The target is arsenate-mycothiol transferase ArsC2.

Target sequence: MDKVLFVCVHNSARSQMAEAFLNAFGGGGFVAESAGFEPTEINPLVVEVMKEEGIDLSGKKTQSVFDLYKEGRIFSYVITVCEESVEKECPVYPGMTHRLHLPFPDPAKARGSHEEKLAQVRAIRDRIKAVVYEFLEWARSGDVKKLSDFWEIRPVG

Starting minibinder sequence: GLSMREQAFQRMERLVEILDKILKTDDPENPRIFREVVAEFEDIMKVASDDKNPDVVFLRHFVQFFMERFREKVAQ

Folding the sequences together gives this model.
């Protein structure tokens, strides 16, 4: 069982969506969790757009990267989904793990009417869904397939 | 007792816990507590700044990350 950790700053949006999609697509061999450095509450717009996918995130709790570290949690993959400007300052989860980065806009920065905000968050959701699917195809291929150029692979470390 | 690395490790874990608490609250004592955290971190760095152990590096960066988050909170 390969364990995947999706990380963003607050665990309120991008990492939650990525976890949910991986677990929904994942069959035998992969399971995901998500966490944040400074966890808050799940973004209501995220709950709404994920319901369109048949996934209910209402009431889901956020969790702390620090708490996972203290518990001695080990992951085969750690995937950061923060914006590029934030990623450079984020702590690197320790261990012998594959480290990948996928920069996504912060859904909390969506602006405009409720419908305009939903459209922006939906666009981010759709990109995360596609990328999580690509990750699973790549990981299951035993490295035969290549990840697309928008993935950034980090040193093991 | 504990080795120098183990002591630095435990001290930094404590700082992350303190910083997490003051980031989540608006207690009037938080600025004073933050100044004590900064002083303690500087003291830890006198003996641990060059340690390349991944856990020490992670905790050092986590303390630094939270310290910057607190500075941003106060500046708002």
């Amino acid at each position: 069982m390969d364990k995947v950790l999706f990380v963003c700053v607050h665990n309120s949006a991008r990492s939650q969506m990525a976890e949910a999609f991986l677990n929904a697509f994942g069959g035998g061999g992969f399971v995901a969790e998500s966490a944040g450095f400074e966890p808050t509450e799940i973004n209501p717009l995220v709950v709404e757009v994920m319901k369109e996918e048949g996934i209910d995130l209402s009431g889901k709790k956020t969790q702390s990267v620090f708490d996972l570290y203290k518990e001695g949690r080990i992951f085969s993959y750690v995937i950061t989904v923060c914006e590029e400007s934030v990623e450079k300052e984020c702590p690197v989860y320790p261990g012998m793990t594959h480290r990948l980065h996928l920069p996504f806009p912060d859904p909390a920065k969506a602006r405009g009417s409720h419908e305009e905000k939903l459209a922006q968050v939906r666009a981010i959701r759709d990109r995360i869904k596609a990328v999580v699917y690509e990750f699973l195809e790549w990981a299951r291929s035993g490295d035969v397939k290549k990840l697309s150029d928008f993935w950034e692979i980090r040193p093991v470390g | 007792g504990l080795s120098m690395r183990e002591q630095a490790f435990q001290r930094m874990e404590r700082l992350v816990e303190i910083l997490d608490k003051i980031l989540k609250t608006d207690d009037p004592e938080n600025p004073r507590i933050f100044r004590e955290v900064v002083a303690e971190f500087e003291d830890i760095m006198k003996v641990a700044s060059d340690d390349k152990n991944p856990d020490v590096v992670f905790l050092r960066h986590f303390v630094q990350f939270f310290m910057e988050r607190f500075r941003e909170k106060v500046a708002q």

All structures and binding effects described here are predicted by computation, not measured.

Problem: Determine whether predicted binding rises after the binder edits E17R+F62M+R69N.

Solution: No, it falls, and the start remains the working design. Originally, binder E17 and R69 form salt bridges with target K70 and E38, while binder F62 rests on target F37, V65, F66 and P91. The mutant cannot be placed reliably, but giving up both charge pairs is a plausible cost.

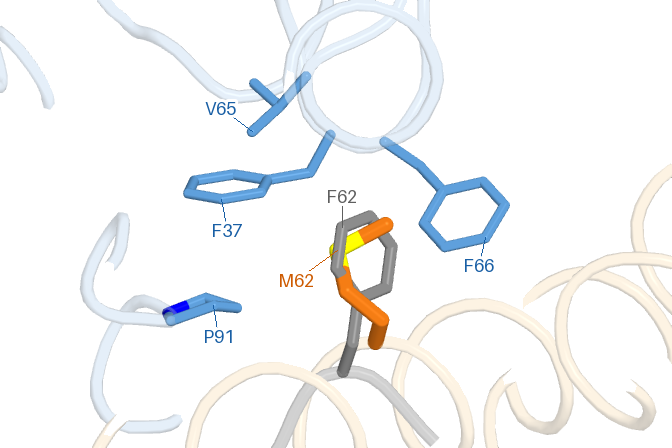
F62M is shown near target F37, V65, F66 and P91, with the old side chain gray, the new one orange and target residues blue. Here and below, any dashes link polar atoms that lie close in one sampled model; some don't hold up in repeat predictions, and the text doesn't count them.

Problem: True or false: the H61Q mutant is predicted to bind better than the working design.

Solution: True, by a wide margin, and H61Q is carried forward. Like histidine, glutamine lies against target P91, but it adds a hydrogen bond to the backbone of target V92. Its flexible amide probably reaches a partner that the rigid ring cannot.

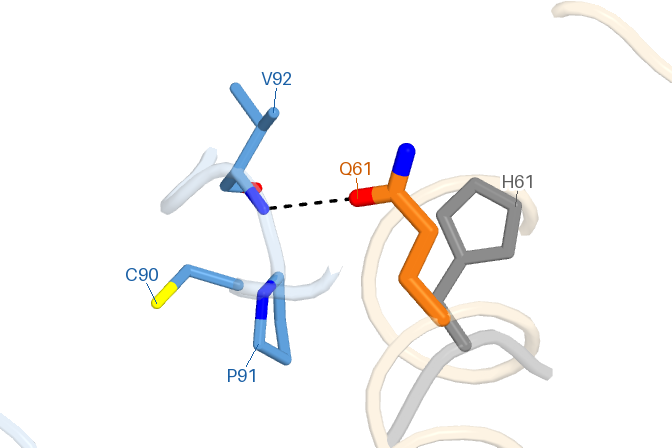
H61Q is shown with target C90, P91 and V92.

Problem: Good or bad for predicted binding: E13P+D55A+F66D?

Solution: Very bad. The replaced binder residues touch target F66, Y69 and F37, respectively, and the mutant has no dependable placement. Proline may disrupt the first helix, while aspartate would put a charge beside the nonpolar ring of target F37.

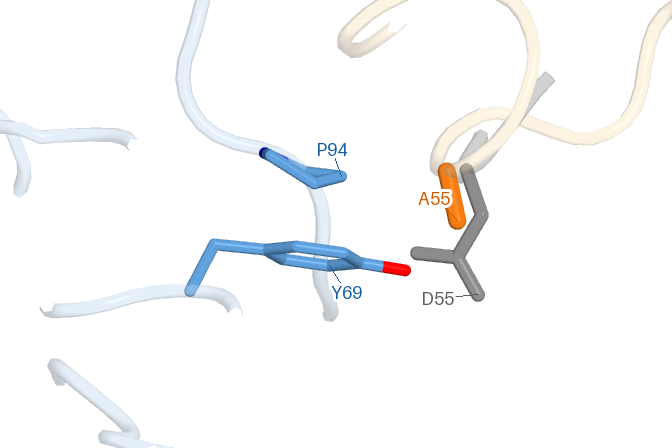
D55A is shown with target Y69 and P94.

Problem: Where does F41Y+F62L+F66L stand relative to the working design in predicted binding?

Solution: About level, so it is not kept. Binder position 41, in the second helix, has no lasting target contact either way. Binder L62 retains target F37, F66 and P91 but loses V65, and binder L66 only grazes target F37. The interface seems to tolerate smaller hydrophobic side chains here.

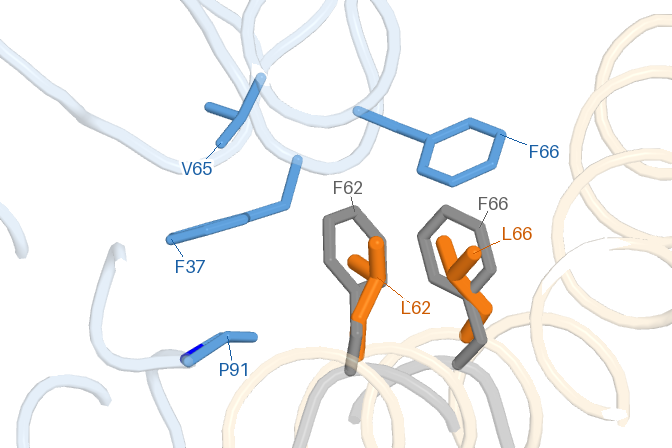
F62L+F66L is shown with target F37, V65, F66 and P91.

Problem: Say whether F62L+F66L alone raises predicted binding.

Solution: It does, and both edits join the working design. The leucines make the contacts just described, while binder L23 gains target E38 and binder L59 gains target F66. Removing two bulky rings may let neighbouring residues settle closer. The previous mutant differs only by F41Y, which apparently cancels the benefit from outside the interface.

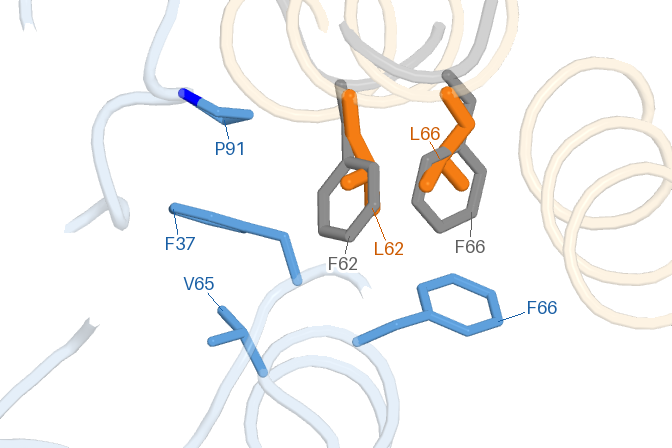
F62L+F66L is shown beside target F37, V65, F66 and P91.

Problem: Determine whether modelled binding rises after Q61L+L62F.

Solution: No, it falls sharply. Binder F62 regains target V65, but binder L61, though still against target P91, has no amide to bond with the V92 backbone. Given the effect of H61Q, that lost bond is the likelier cause, although the two edits are not separated.

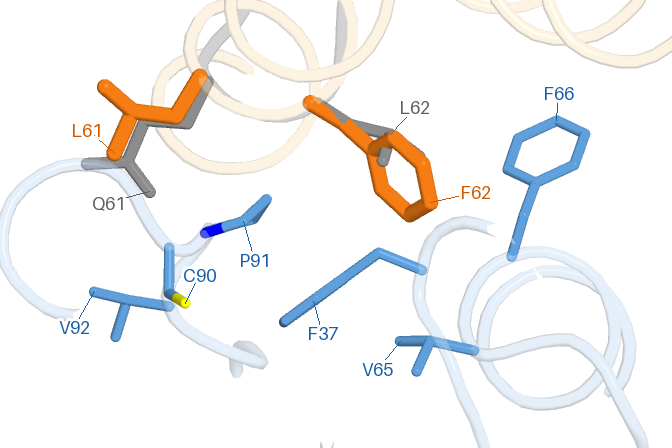
Q61L+L62F is shown with target F37, V65, F66, P91 and V92.

Problem: True or false: M4F+E68N is expected to outperform the working design in binding.

Solution: False, the two roughly tie, and the working design stays. Neither binder position holds a steady target contact before or after, which probably explains the indifference.

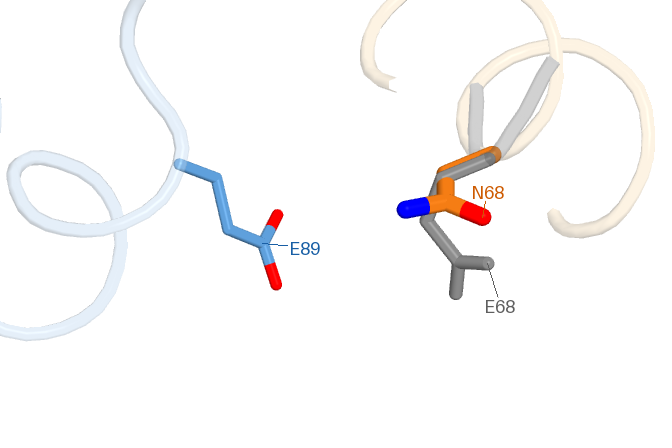
E68N is shown with target E89.

Problem: Good or bad for computed binding: D50Y?

Solution: Neither, and it is left out. Binder position 50 lies in a loop away from the target, so the new ring apparently has nothing to engage.

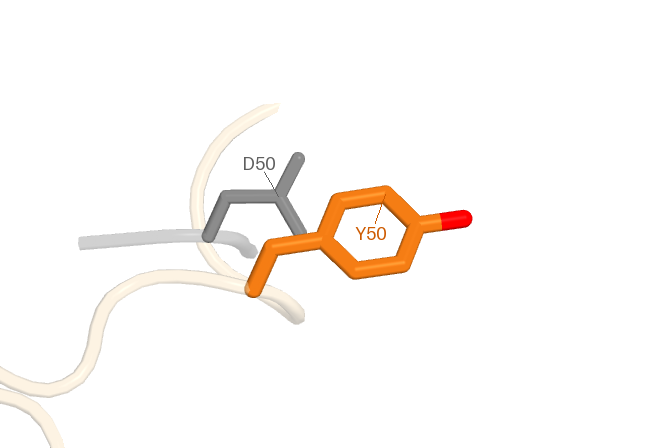
D50Y is shown with no target residue close enough to draw.

Problem: Where does D55Q+F58E+F65D stand against the working design in predicted binding?

Solution: Far behind. On the binder's third helix, D55 meets target Y69, F58 covers target V65, Y69, P91, Y93 and P94, and F65 covers target V9, F37, E89 and P91. No convincing complex emerges for the mutant, probably because carboxylates suit these largely nonpolar patches poorly.

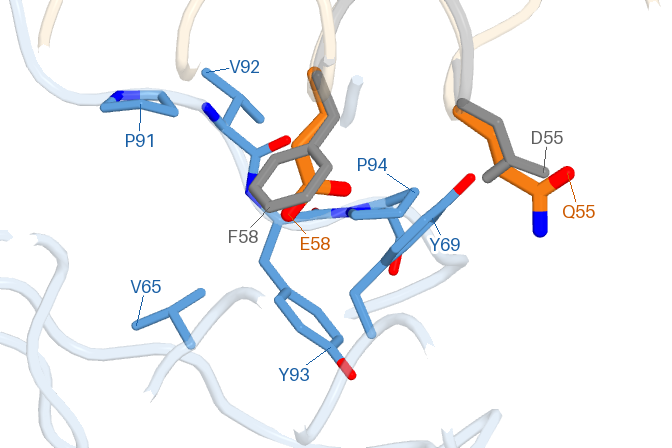
D55Q+F58E is laid onto the working design's pose near target V65, Y69, P91, Y93 and P94.

Problem: Say whether L23H+Q61M+F65I raises predicted binding.

Solution: It doesn't; it lowers it greatly, and the mutant's placement is uncertain. The edits replace the leucine against target E38, the amide bonded to target V92 and the ring spanning target F37 and P91. Methionine cannot reproduce that bond and isoleucine has less reach than phenylalanine, so several losses may add up.

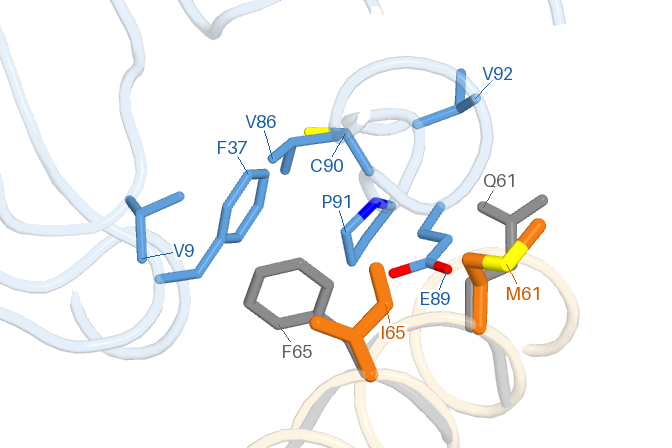
Q61M+F65I is laid onto the working design's pose near target V9, F37, E89, P91 and V92.

Problem: Determine whether computed binding rises after L59W+R69K.

Solution: No, it drops steeply. Binder W59 keeps target F66 and Y69 and adds a hydrogen bond to the latter. However, binder R69 has a hydrogen bond to target H10 and a salt bridge with target E38, whereas lysine merely leans on E38. Binder L62 also loses target F37. Arginine's branched tip may be needed to hold both partners, or tryptophan may crowd its neighbours.

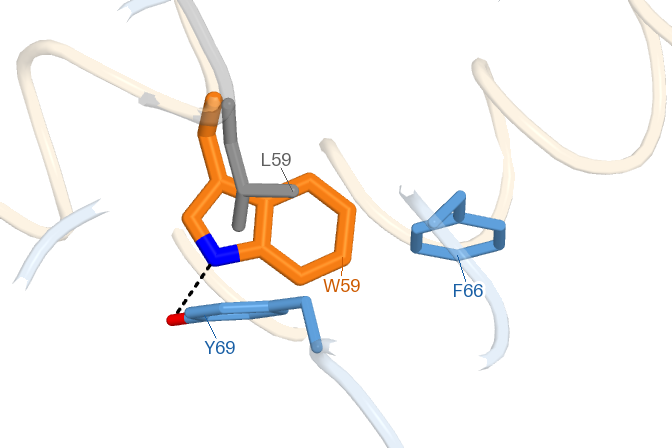
L59W is shown with target F66 and Y69.

Problem: True or false: E17I+L59F is predicted to bind better than the working design.

Solution: False, it does far worse. Binder E17 lies against target F66 and pairs with target K70, while isoleucine loses the salt bridge and scarcely reaches the ring. Binder F59 meets the same target F66 and Y69 as leucine, so its extra bulk seems to offer no compensation.

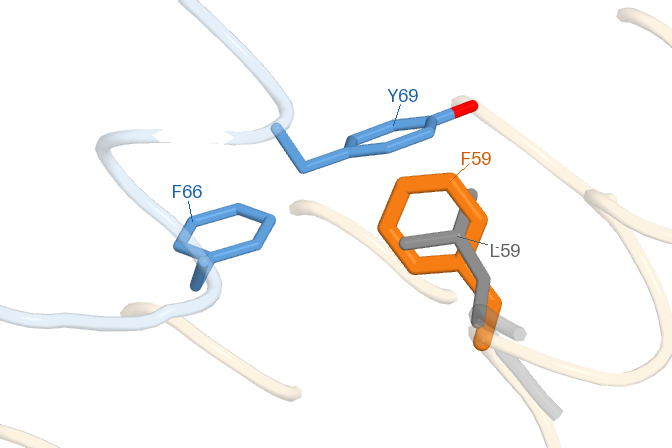
L59F is shown with target F66 and Y69.

Problem: Good or bad for modelled binding: E13K+L62V+L66F?

Solution: Very bad. The restored binder F66 regains target F37, but binder K13 nearly lets go of target F66, and binder V62 loses target F37 and F66, keeping only P91. Binder R69 also loses its bond to target H10. Valine may be too short for this central position, though the other edits could contribute.

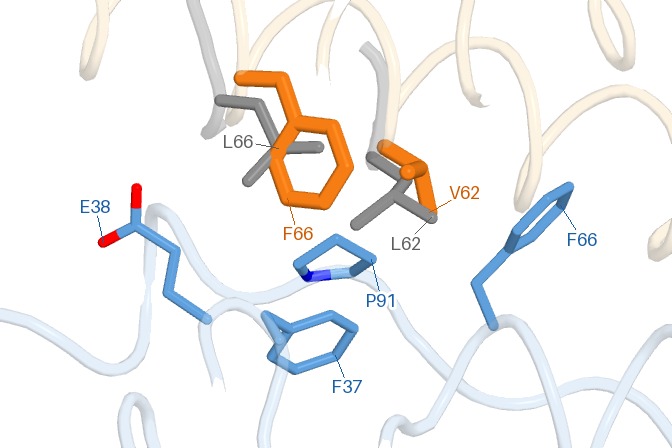
L62V+L66F is shown with target F37, E38, F66 and P91.

Problem: Where does E13F+L23N+Q61I stand relative to the working design in expected binding?

Solution: A long way behind. Binder F13 reaches target K70 as well as F66, but binder E17 loses its salt bridge to that lysine. Binder N23 only brushes target E38, and binder I61 lacks the bond to target V92. The added nonpolar contact seems a poor trade for these interactions.

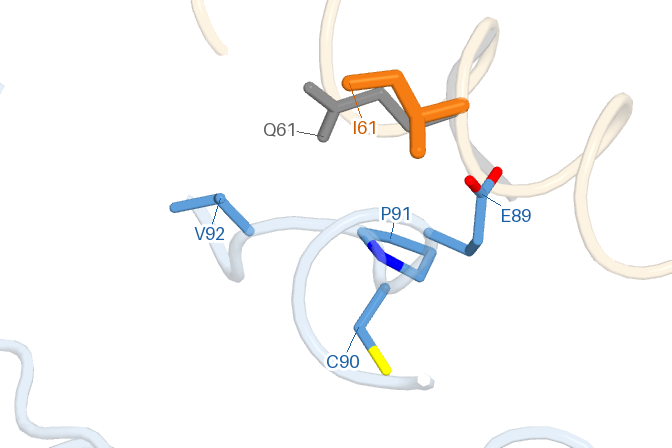
Q61I is shown with target E89, C90, P91 and V92.

Problem: Say whether L62P+F65R raises predicted binding.

Solution: It doesn't; it lowers it severely. Binder L62 and F65 both cover target F37 and P91, and the mutant finds no trustworthy arrangement. Proline probably distorts the third helix, while arginine brings charge to a mostly hydrophobic surface.

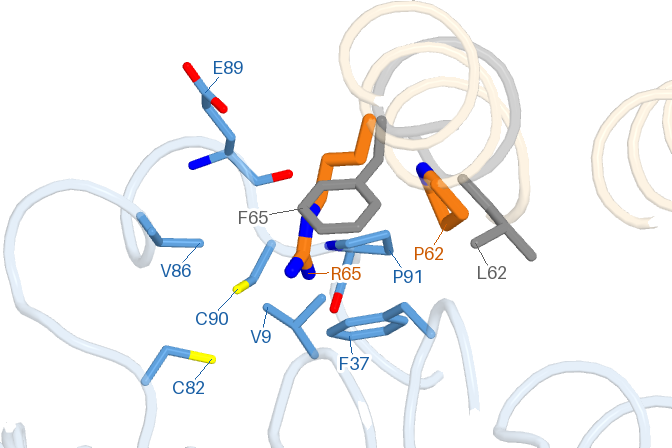
L62P+F65R is laid onto the working design's pose near target V9, F37, V86, E89 and P91.

Problem: Determine whether predicted binding rises after F9I+D20L+E68N.

Solution: Yes, it rises, and all three edits enter the working design. Binder I9 and N68 now brush target Y69 and E89, respectively. Binder D20 grazes target F37 and F66, and leucine extends that light touch to E38, P39 and S64. Binder P54 also gains target P94. Removing a charge beside aromatic rings may help, but these contacts are faint and no edit is isolated.

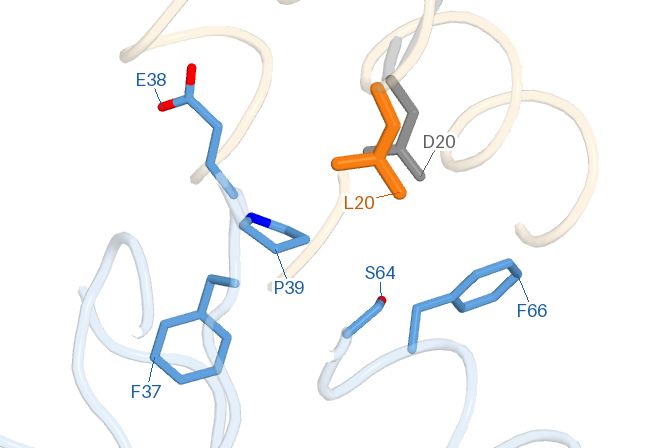
D20L is shown with target F37, E38, P39, S64 and F66.

Problem: True or false: F58M+L62W is expected to outperform the working design in binding.

Solution: False, it falls far short. Binder M58 keeps target Y69, V92 and P94 but loses V65, P91 and Y93. Binder W62 adds target V65, while binder L59 loses target F66. The result suggests that a broad ring is more useful at position 58 than at 62.

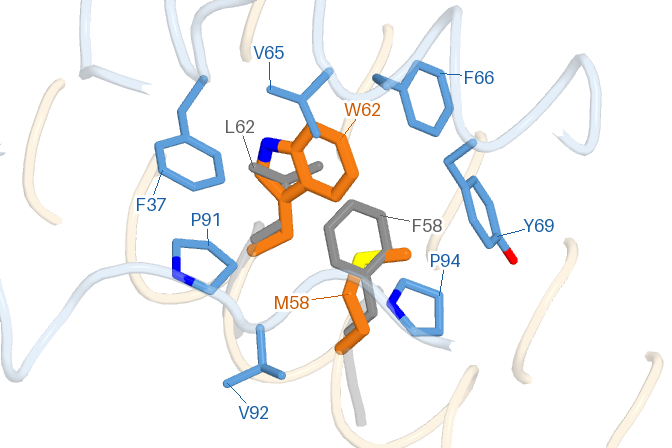
F58M+L62W is shown with target F37, V65, F66, Y69, P91, V92 and P94.

Problem: Good or bad for predicted binding: E17S+L23R+F65P?

Solution: Very bad. The binder shifts on the target, and its S17 has no salt bridge to target K70. Binder position 23 leaves target E38 to skim V86, and position 65 trades its broad patch for a glancing contact with target K88. Binder R69 gains a salt bridge with target E89 but loses target H10. A proline in the helix, in place of a ring, plausibly contributes to the shift.

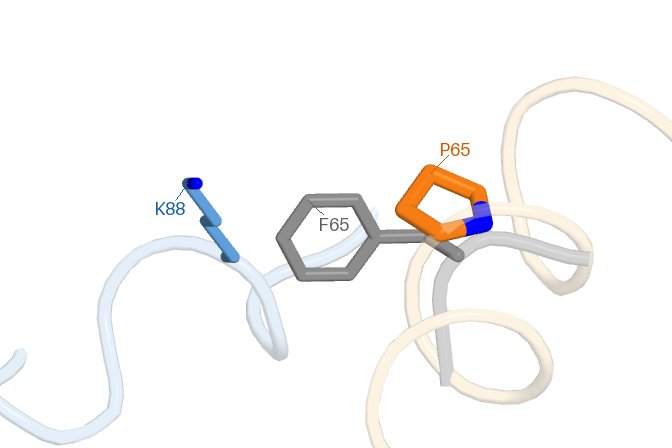
F65P is shown near target K88, with the old binder laid onto the new pose.

Problem: Where does D55V+L59G+R69K stand against the working design in computed binding?

Solution: Far behind. Binder D55 and L59 normally rest against target Y69, and binder R69 engages target V9, H10 and E38. The mutant's contacts cannot be assigned with confidence. Glycine removes packing and may loosen the helix, and lysine may again be a poor substitute for arginine.

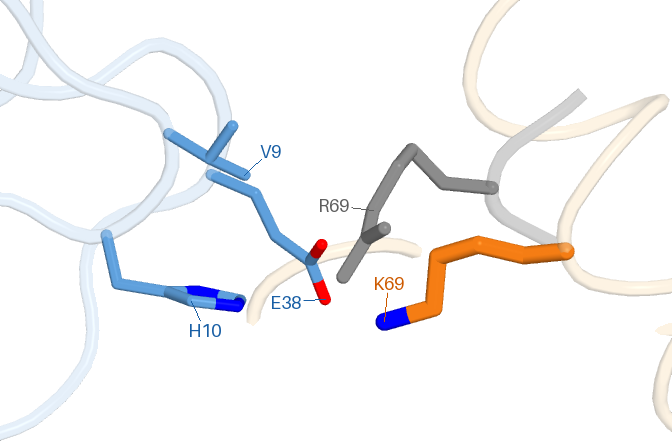
R69K is laid onto the working design's pose near target V9, H10 and E38.

The best design overall carries F9I+D20L+H61Q+F62L+F66L+E68N. It is predicted to bind far better than the start, and its interface is modelled with confidence.

Final sequence: GLSMREQAIQRMERLVEILLKILKTDDPENPRIFREVVAEFEDIMKVASDDKNPDVVFLRQLVQFLMNRFREKVAQ

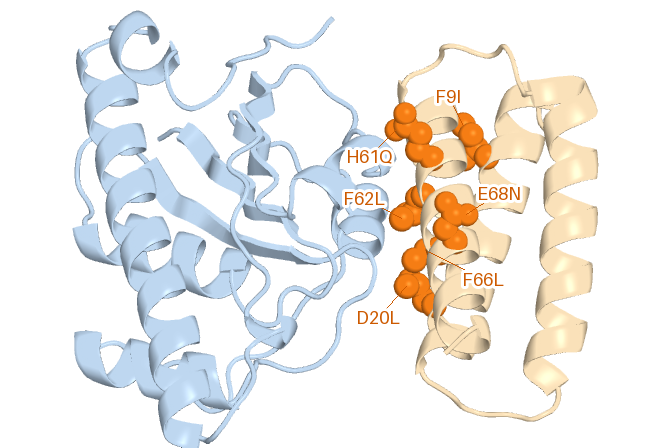
The final complex is shown with the target pale blue, the binder pale orange and the side chains that differ from the start as orange spheres.

The predictions favor a binder whose third helix lays hydrophobic side chains across target F37, F66, Y69 and the loop from P91 to P94. On the binder, that means phenylalanine at 58 and 65 and the more modest leucine at 59, 62 and 66. Polar partners complete this face: binder Q61 bonds to the backbone of target V92, the clearest single gain, and binder R69 holds target H10 and E38. From the binder's first helix, E13, V16 and E17 cover target F66, E17 pairs with target K70, and L23 meets target E38.

The predictions disfavor charges at binder positions 58 and 65, proline or glycine replacing helical contact residues, nonpolar replacements for Q61, larger rings at 59 and 62, and loss of either salt bridge. These warnings come from mutants with several edits, so each is less certain for a single position than for the combination tried.